A minibinder against a Streptomyces sensor histidine kinase

A histidine stood out at this site, lying just past a pair of leucines in a loop of the target, a Streptomyces sensor histidine kinase (possibly a single domain of it). The starting binder, 84 residues in three helices, lay against that loop and a nearby group of arginines. Nothing here was measured: the structures were predicted, and every statement about binding was inferred from them.

Target sequence: MTLPLRDRVALGLAAGLAGSGLALYVRRLRAVARAEAGYLRGLHDTAALSQAAGAPDAVVEQVGRRLAETLALRDWRFEYGSLLGHPARLTQDGEVLVDRRPWDVERRGWPEGEIELRAGANGHYRGRFLVRPTPGTVPSRQVRLVAVTLADQAGAALDAA

Starting binder: SRLEELLSRYEEAAARARRVYERIGRSDDFSDERKAEIQERMRAEAREVATTLRELLEDPGATDDEVEEVVNDFAIVVDYYARL

A model of the two together, with the target as the first chain:
Amino acid sequence: MTLPLRDRVALGLAAGLAGSGLALYVRRLRAVARAEAGYLRGLHDTAALSQAAGAPDAVVEQVGRRLAETLALRDWRFEYGSLLGHPARLTQDGEVLVDRRPWDVERRGWPEGEIELRAGANGHYRGRFLVRPTPGTVPSRQVRLVAVTLADQAGAALDAA
Amino acid sequence: SRLEELLSRYEEAAARARRVYERIGRSDDFSDERKAEIQERMRAEAREVATTLRELLEDPGATDDEVEEVVNDFAIVVDYYARL
Repeated sequence: MTLPLRDRVALGLAAGLAGSGLALYVRRLRAVARAEAGYLRGLHDTAALSQAAGAPDAVVEQVGRRLAETLALRDWRFEYGSLLGHPARLTQDGEVLVDRRPWDVERRGWPEGEIELRAGANGHYRGRFLVRPTPGTVPSRQVRLVAVTLADQAGAALDAA
Repeated sequence: SRLEELLSRYEEAAARARRVYERIGRSDDFSDERKAEIQERMRAEAREVATTLRELLEDPGATDDEVEEVVNDFAIVVDYYARL
């Protein structure tokens, strides 16, 4: 008896990542980190302060301000390296995706929540802007493509650094 | 089939992620706090990908394009961590 392909694959994926190997490894790392927590407290404070500094943060800040002007943003933030969550995404073609499906932004306006613009260069992802447009605004496709270009410029600058 | 190829790519990305995860844990380039932070982010992202893939594979309306996007995003994130 063979399961359908999708069922066999789903069982394999669940077993692979639900597998106890990664969970046990995490428990061991947490135990080691606790044992060394006192030593690392000083480094923690220094590392937190240094995250805000440097030329890459200046580029991100400059691009974020230009994005805010271009898209009439209420707010924006930048995340290095993460792709967690399922925010709406403004793609390289100026298309908006919600739950990985096309969203007619020209008819419906921006979806609720944060909109993701990815920043990367030379095939390497560097981070993403998560932006919150002013409710009721509807950007033209040309404006959306300018925003994509700005995020690409941040990606290129971060890749060079 | 295309779906089988996409899931093979997922398995390759997952194998790479485990190697990167272990390499980060052994690295002298990061503080133990920084290692723990990176490894927690990797675990969270791997868990989210696995959950999303399972949901797509169980949904009869899901397309292979949707599966491809999730697999590609996982590979992108693994590549980011591999280059740290």

All mutations were in the binder, and each mutant was made from and compared with the working design, the best one up to that point.

Glu48His altered a helix 2 glutamate that lay against target Leu84, Gly85 and His86, hydrogen bonding to His86 and the Gly85 backbone. Once it was introduced, the predicted interaction strengthened, and the mutant became the working design. The binder adopted a different pose, in which His48 touched the same residues and kept the backbone bond but lost the bond to His86. A flat, largely neutral ring may have suited this leucine and glycine surface better than a carboxylate.

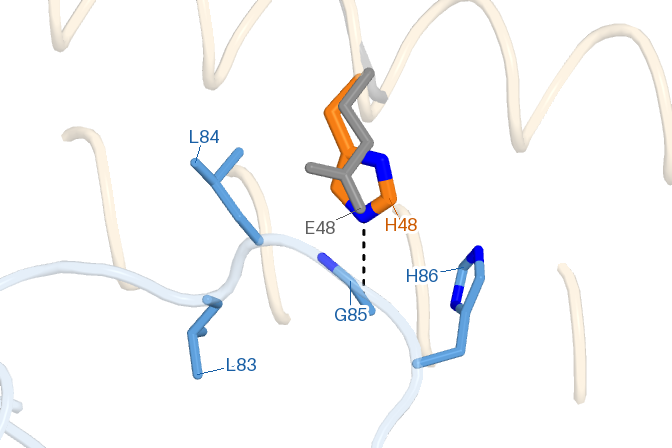
Glu48His beside target Leu83, Leu84, Gly85 and His86, with the old binder laid onto the new pose, the old side chain gray, the new one orange and target residues blue. The close-ups each come from a single predicted structure, whose polar contacts are dashed; the discussion ignores those that don't recur across predictions.

Glu11Phe+Ala50Phe replaced residues in helices 1 and 2 that had no steady contact with the target in the working design. The pair appeared highly detrimental to predicted binding and was dropped. Phe11 reached target Leu13 and Gly16, and Phe50 reached target Leu17, while the pose shifted. The rings found hydrophobic partners, but the bulk of one or both may have disturbed the fit elsewhere.

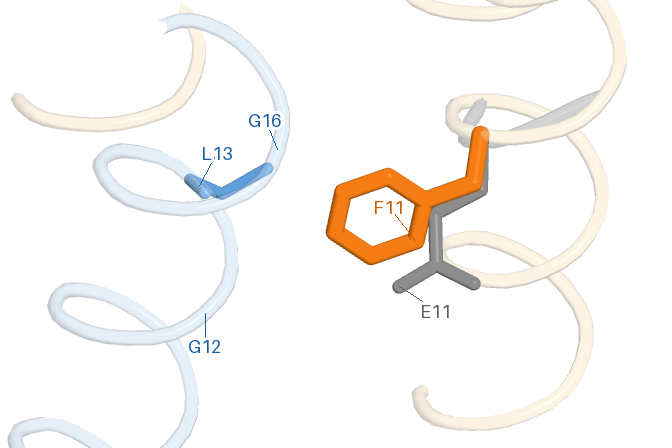
Glu11Phe with target Gly12, Leu13 and Gly16, the old binder laid onto the new pose.

Arg41Tyr+Arg47Glu changed helix 2, where Arg41 hydrogen bonded to the backbone of target Tyr80 and Arg47 had no regular partner. Given these mutations, the model expected greatly diminished binding, and neither was kept. The pose shifted, and neither new residue held a contact. Losing the backbone bond was a plausible cause, although the charge reversal at position 47 could also have contributed.

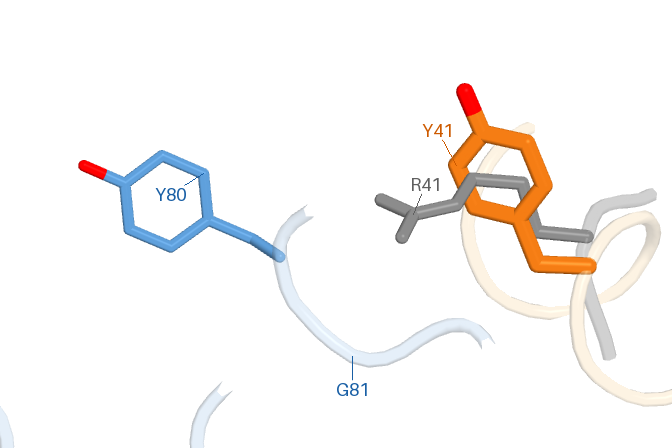
Arg41Tyr near target Tyr80 and Gly81.

Arg83Tyr, at the end of helix 3, replaced an arginine that rested on and hydrogen bonded to target His124, close to the like charge of target Arg126. With it in place, the modelled interaction weakened, so Arg83 stayed. Tyr83 still touched His124 in a shifted pose, but without the hydrogen bond. That bond was apparently worth more than any relief from charge repulsion.

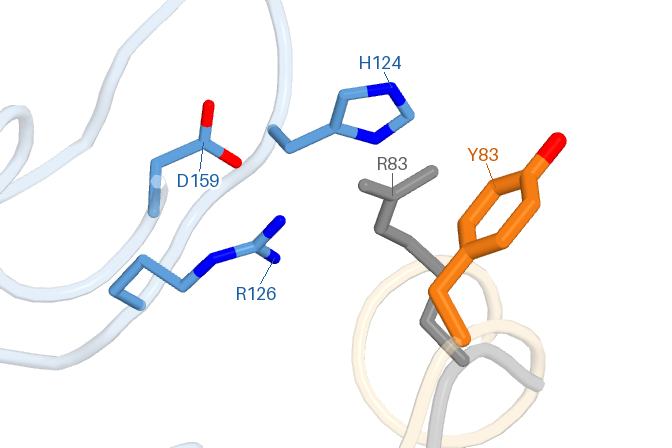
Arg83Tyr with target His124, Arg126 and Asp159.

Glu11Gln+Glu58Pro removed acidic residues from helices 1 and 2, neither in steady contact with the target. The combination appeared detrimental to computed binding and was set aside. The new residues made no lasting contacts either, so contacts did not explain the result. Proline, which cannot donate a backbone hydrogen bond, may have distorted helix 2 and shifted the pose.

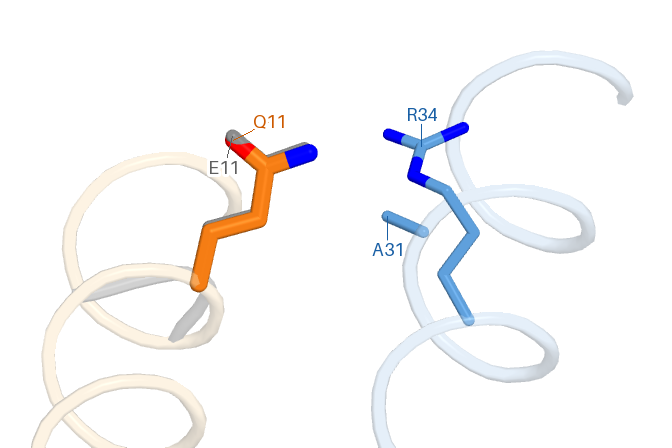
Glu11Gln near target Ala31 and Arg34, the old binder laid onto the new pose.

Glu12Ala+Arg16Phe exchanged two charged helix 1 residues that had no consistent target contact. Given this pair, the model expected improved binding, and both entered the working design. Neither new residue engaged the target, but as the pose shifted, binder Ala44 settled against target Leu84 and binder Glu69 lost a salt bridge to target Arg100. The benefit was presumably indirect and could not be assigned to either mutation.

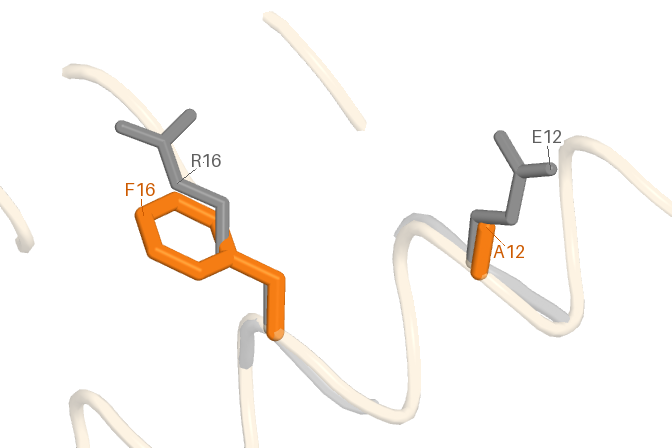
Arg16Phe and Glu12Ala, the old binder laid onto the new pose, with no target residue close enough to be drawn.

Glu37Arg+Glu45Val fell in helix 2. Glu37 touched target Ser50, while Glu45 lay against target Ser82 and Leu84 and hydrogen bonded to Ser82 and the Leu83 backbone. Once the pair was introduced, the predicted interaction weakened sharply, and it was discarded. Arg37 had no steady partner, and Val45 retained only Leu84. In the shifted pose, binder Ala44 left target Leu84 and binder Thr52 no longer rested on target His86, although Glu69 regained its bridge to target Arg100. Valine's inability to replace the glutamate's hydrogen bonds probably loosened the hold on the loop, but Arg37 may have shared the blame.

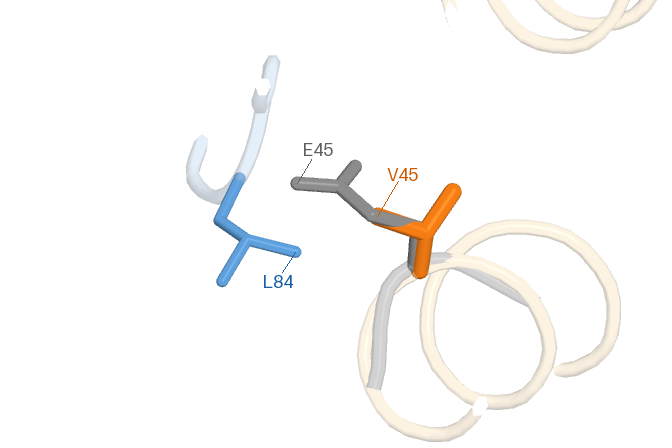
Glu45Val beside target Leu84, the old binder laid onto the new pose.

Val70Ala+Tyr81Arg changed helix 3 residues that only grazed target Arg100 and Gly81, respectively. The pair appeared severely detrimental to predicted binding and was not retained. The model could not place this mutant reliably, so no new contacts could be read. Such light contacts hardly explained the loss; the mutations may have disturbed the binder's own core, or added positive charge unwelcome at an arginine-rich site.

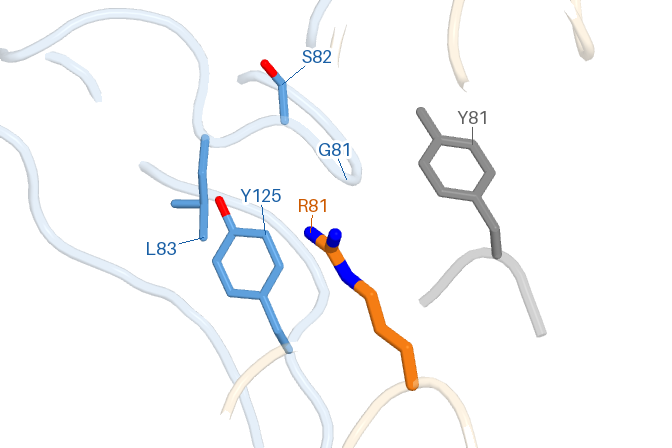
Tyr81Arg with target Gly81, Ser82, Leu83 and Tyr125, the mutant laid onto the earlier design's pose.

Glu45His+Glu69Trp replaced the helix 2 glutamate bonded to target Ser82 and the Leu83 backbone, and a helix 3 glutamate that formed a salt bridge with target Arg89 and leaned on Arg100. Given both mutations, the model expected much poorer binding, and the working design stood. No dependable pose emerged. Removing carboxylates from two separate polar anchors was a likely cause, though their shares could not be separated.

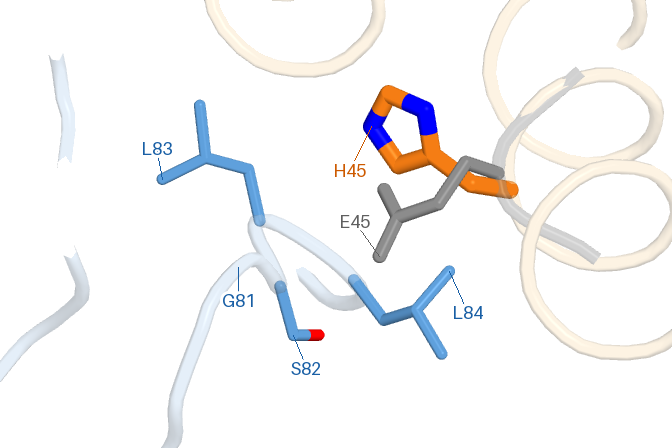
Glu45His with target Gly81, Ser82, Leu83 and Leu84, the mutant laid onto the earlier design's pose.

Glu66Asp shortened a helix 3 side chain that touched target Arg100 and formed a salt bridge with target Arg101. Once it was made, the computed interaction strengthened, and it was carried forward. Asp66 kept both contacts in a different pose. The contacts alone did not account for the gain, but a shorter, less flexible acid may have held the same charge pair more economically.

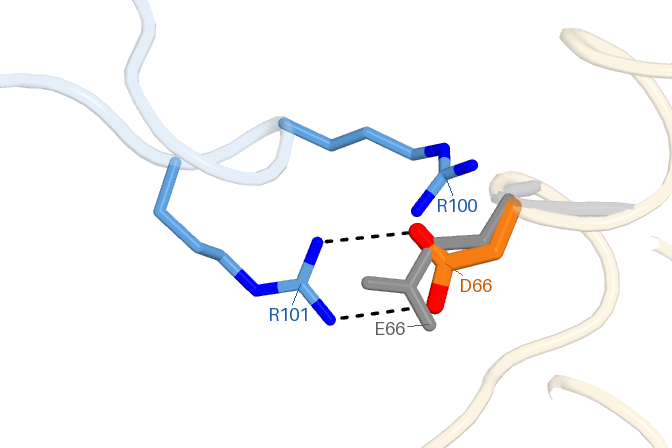
Glu66Asp with target Arg100 and Arg101, the old binder laid onto the new pose.

Arg18Tyr altered a helix 1 residue with no steady target partner. It appeared detrimental to modelled binding, and Arg18 was kept. Tyr18 found no partner either, and the pose shifted, leaving the decline without an explanation in the contacts.

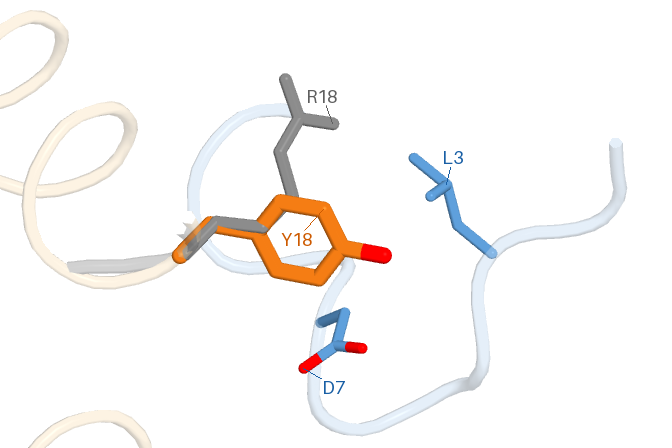
Arg18Tyr near target Leu3 and Asp7, the old binder laid onto the new pose.

Arg47Thr changed a helix 2 arginine that had no persistent target contact. Given this mutation, the model expected essentially unaltered binding, and it was not adopted. Thr47 met target Glu36 and Leu40 in a shifted pose, to no net benefit. Arginine thus seemed dispensable here, which hinted that the earlier Arg41Tyr+Arg47Glu result came from position 41 or from the added negative charge.

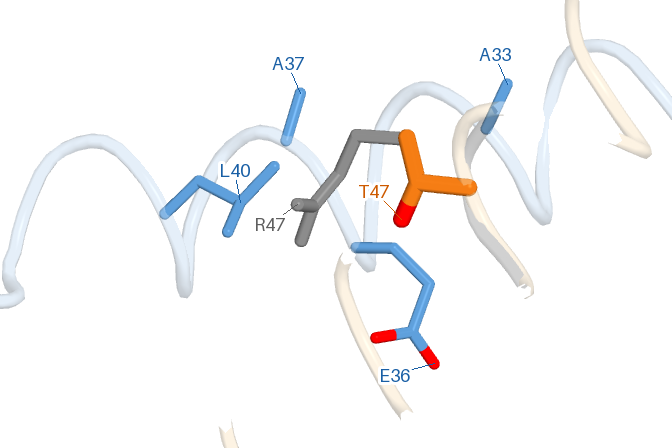
Arg47Thr with target Ala33, Glu36, Ala37 and Leu40, the old binder laid onto the new pose.

Thr52Tyr enlarged a helix 2 residue that sat against target His86. After its introduction, the predicted interaction weakened greatly, and Thr52 remained. Tyr52 still touched His86, but the pose shifted and binder Ala44 lost target Leu84. The large ring probably pushed helix 2 off its seat on the loop.

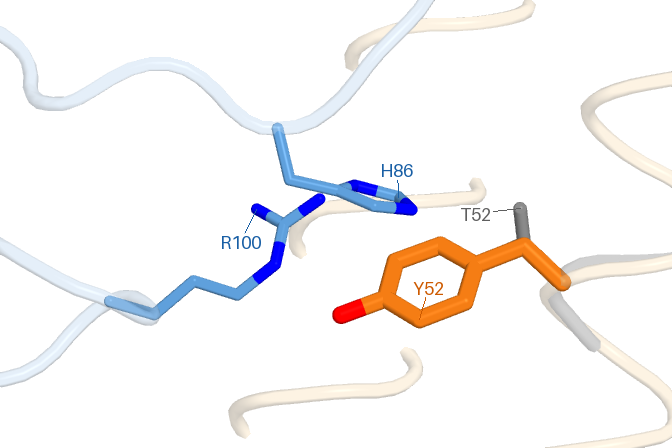
Thr52Tyr with target His86 and Arg100, the old binder laid onto the new pose.

Val70Ser+Ile76Leu changed helix 3, where Val70 brushed target Arg100 and Ile76 lay against target Leu83 and Tyr125. The pair appeared beneficial to predicted binding and joined the working design. In a different pose, Ser70 hydrogen bonded to Arg100, while Leu76 kept Tyr125 and gave up Leu83. A hydroxyl can accept a bond from arginine, which neither valine nor the alanine tried earlier could do. That was a plausible source of the gain, but neither mutation was tested alone.

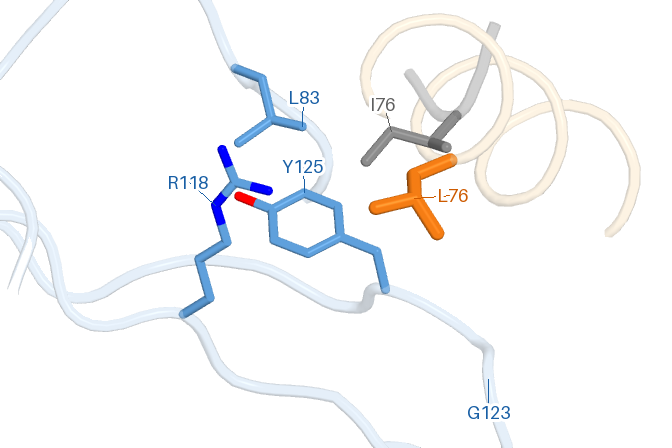
Ile76Leu with target Leu83, Arg118, Gly123 and Tyr125.

Leu7Met+Glu45Met replaced a helix 1 leucine in marginal contact with target Leu13, and the helix 2 glutamate that touched target Leu84 and bonded to Ser82 and the Leu83 backbone. Given these mutations, the model expected diminished binding, and both were left out. The pose changed, Met7 had no steady contact, and Met45 touched only Leu83. Every replacement of Glu45 had accompanied a predicted loss, suggesting that its hydrogen bonds mattered, though each came with a second mutation.

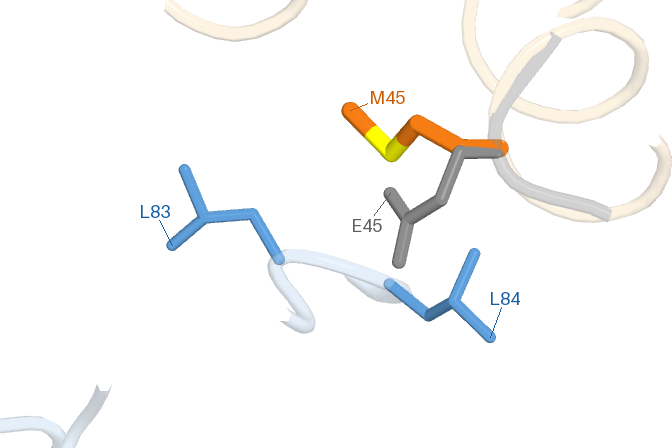
Glu45Met with target Leu83 and Leu84, the old binder laid onto the new pose.

The best design overall carried Glu12Ala+Arg16Phe+Glu48His+Glu66Asp+Val70Ser+Ile76Leu. Its interface was modelled with confidence, and its predicted binding was far better than that of the starting binder.

Final binder: SRLEELLSRYEAAAAFARRVYERIGRSDDFSDERKAEIQERMRAEARHVATTLRELLEDPGATDDDVEESVNDFALVVDYYARL

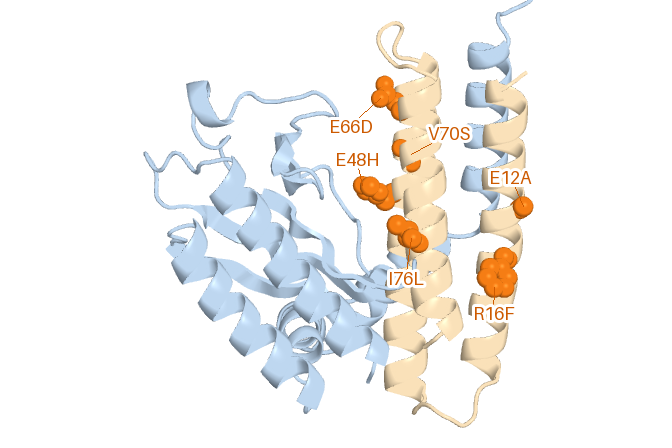
The whole final complex, with the target pale blue, the binder pale orange and side chains that differ from the start as orange spheres.

Along the target loop from Ser82 to His86, the predictions favored a close, partly polar fit from binder helix 2: alanine at 44 against Leu84, glutamate at 45 bonding to Ser82 and the Leu83 backbone, histidine at 48 over Leu84 and Gly85, and a compact threonine at 52 against His86. Opposite the target's arginines, they favored acids and a hydroxyl on helix 3, with binder Asp66 meeting Arg101, Glu69 meeting Arg89 and Arg100, Ser70 bonding to Arg100, and the untested Asp73 meeting Arg118. Further along, binder Leu76 and Val77 covered target Tyr125 and Leu83, while binder Arg83 bonded to target His124 and, in the final model, paired with target Asp159.

The predictions argued most directly against tyrosine at binder positions 18, 52 and 83. Paired mutations also cautioned against giving up Glu45, Glu69 or Arg41, placing arginine at 81 or proline at 58, and adding large rings at 11 and 50 simply to gain hydrophobic contact.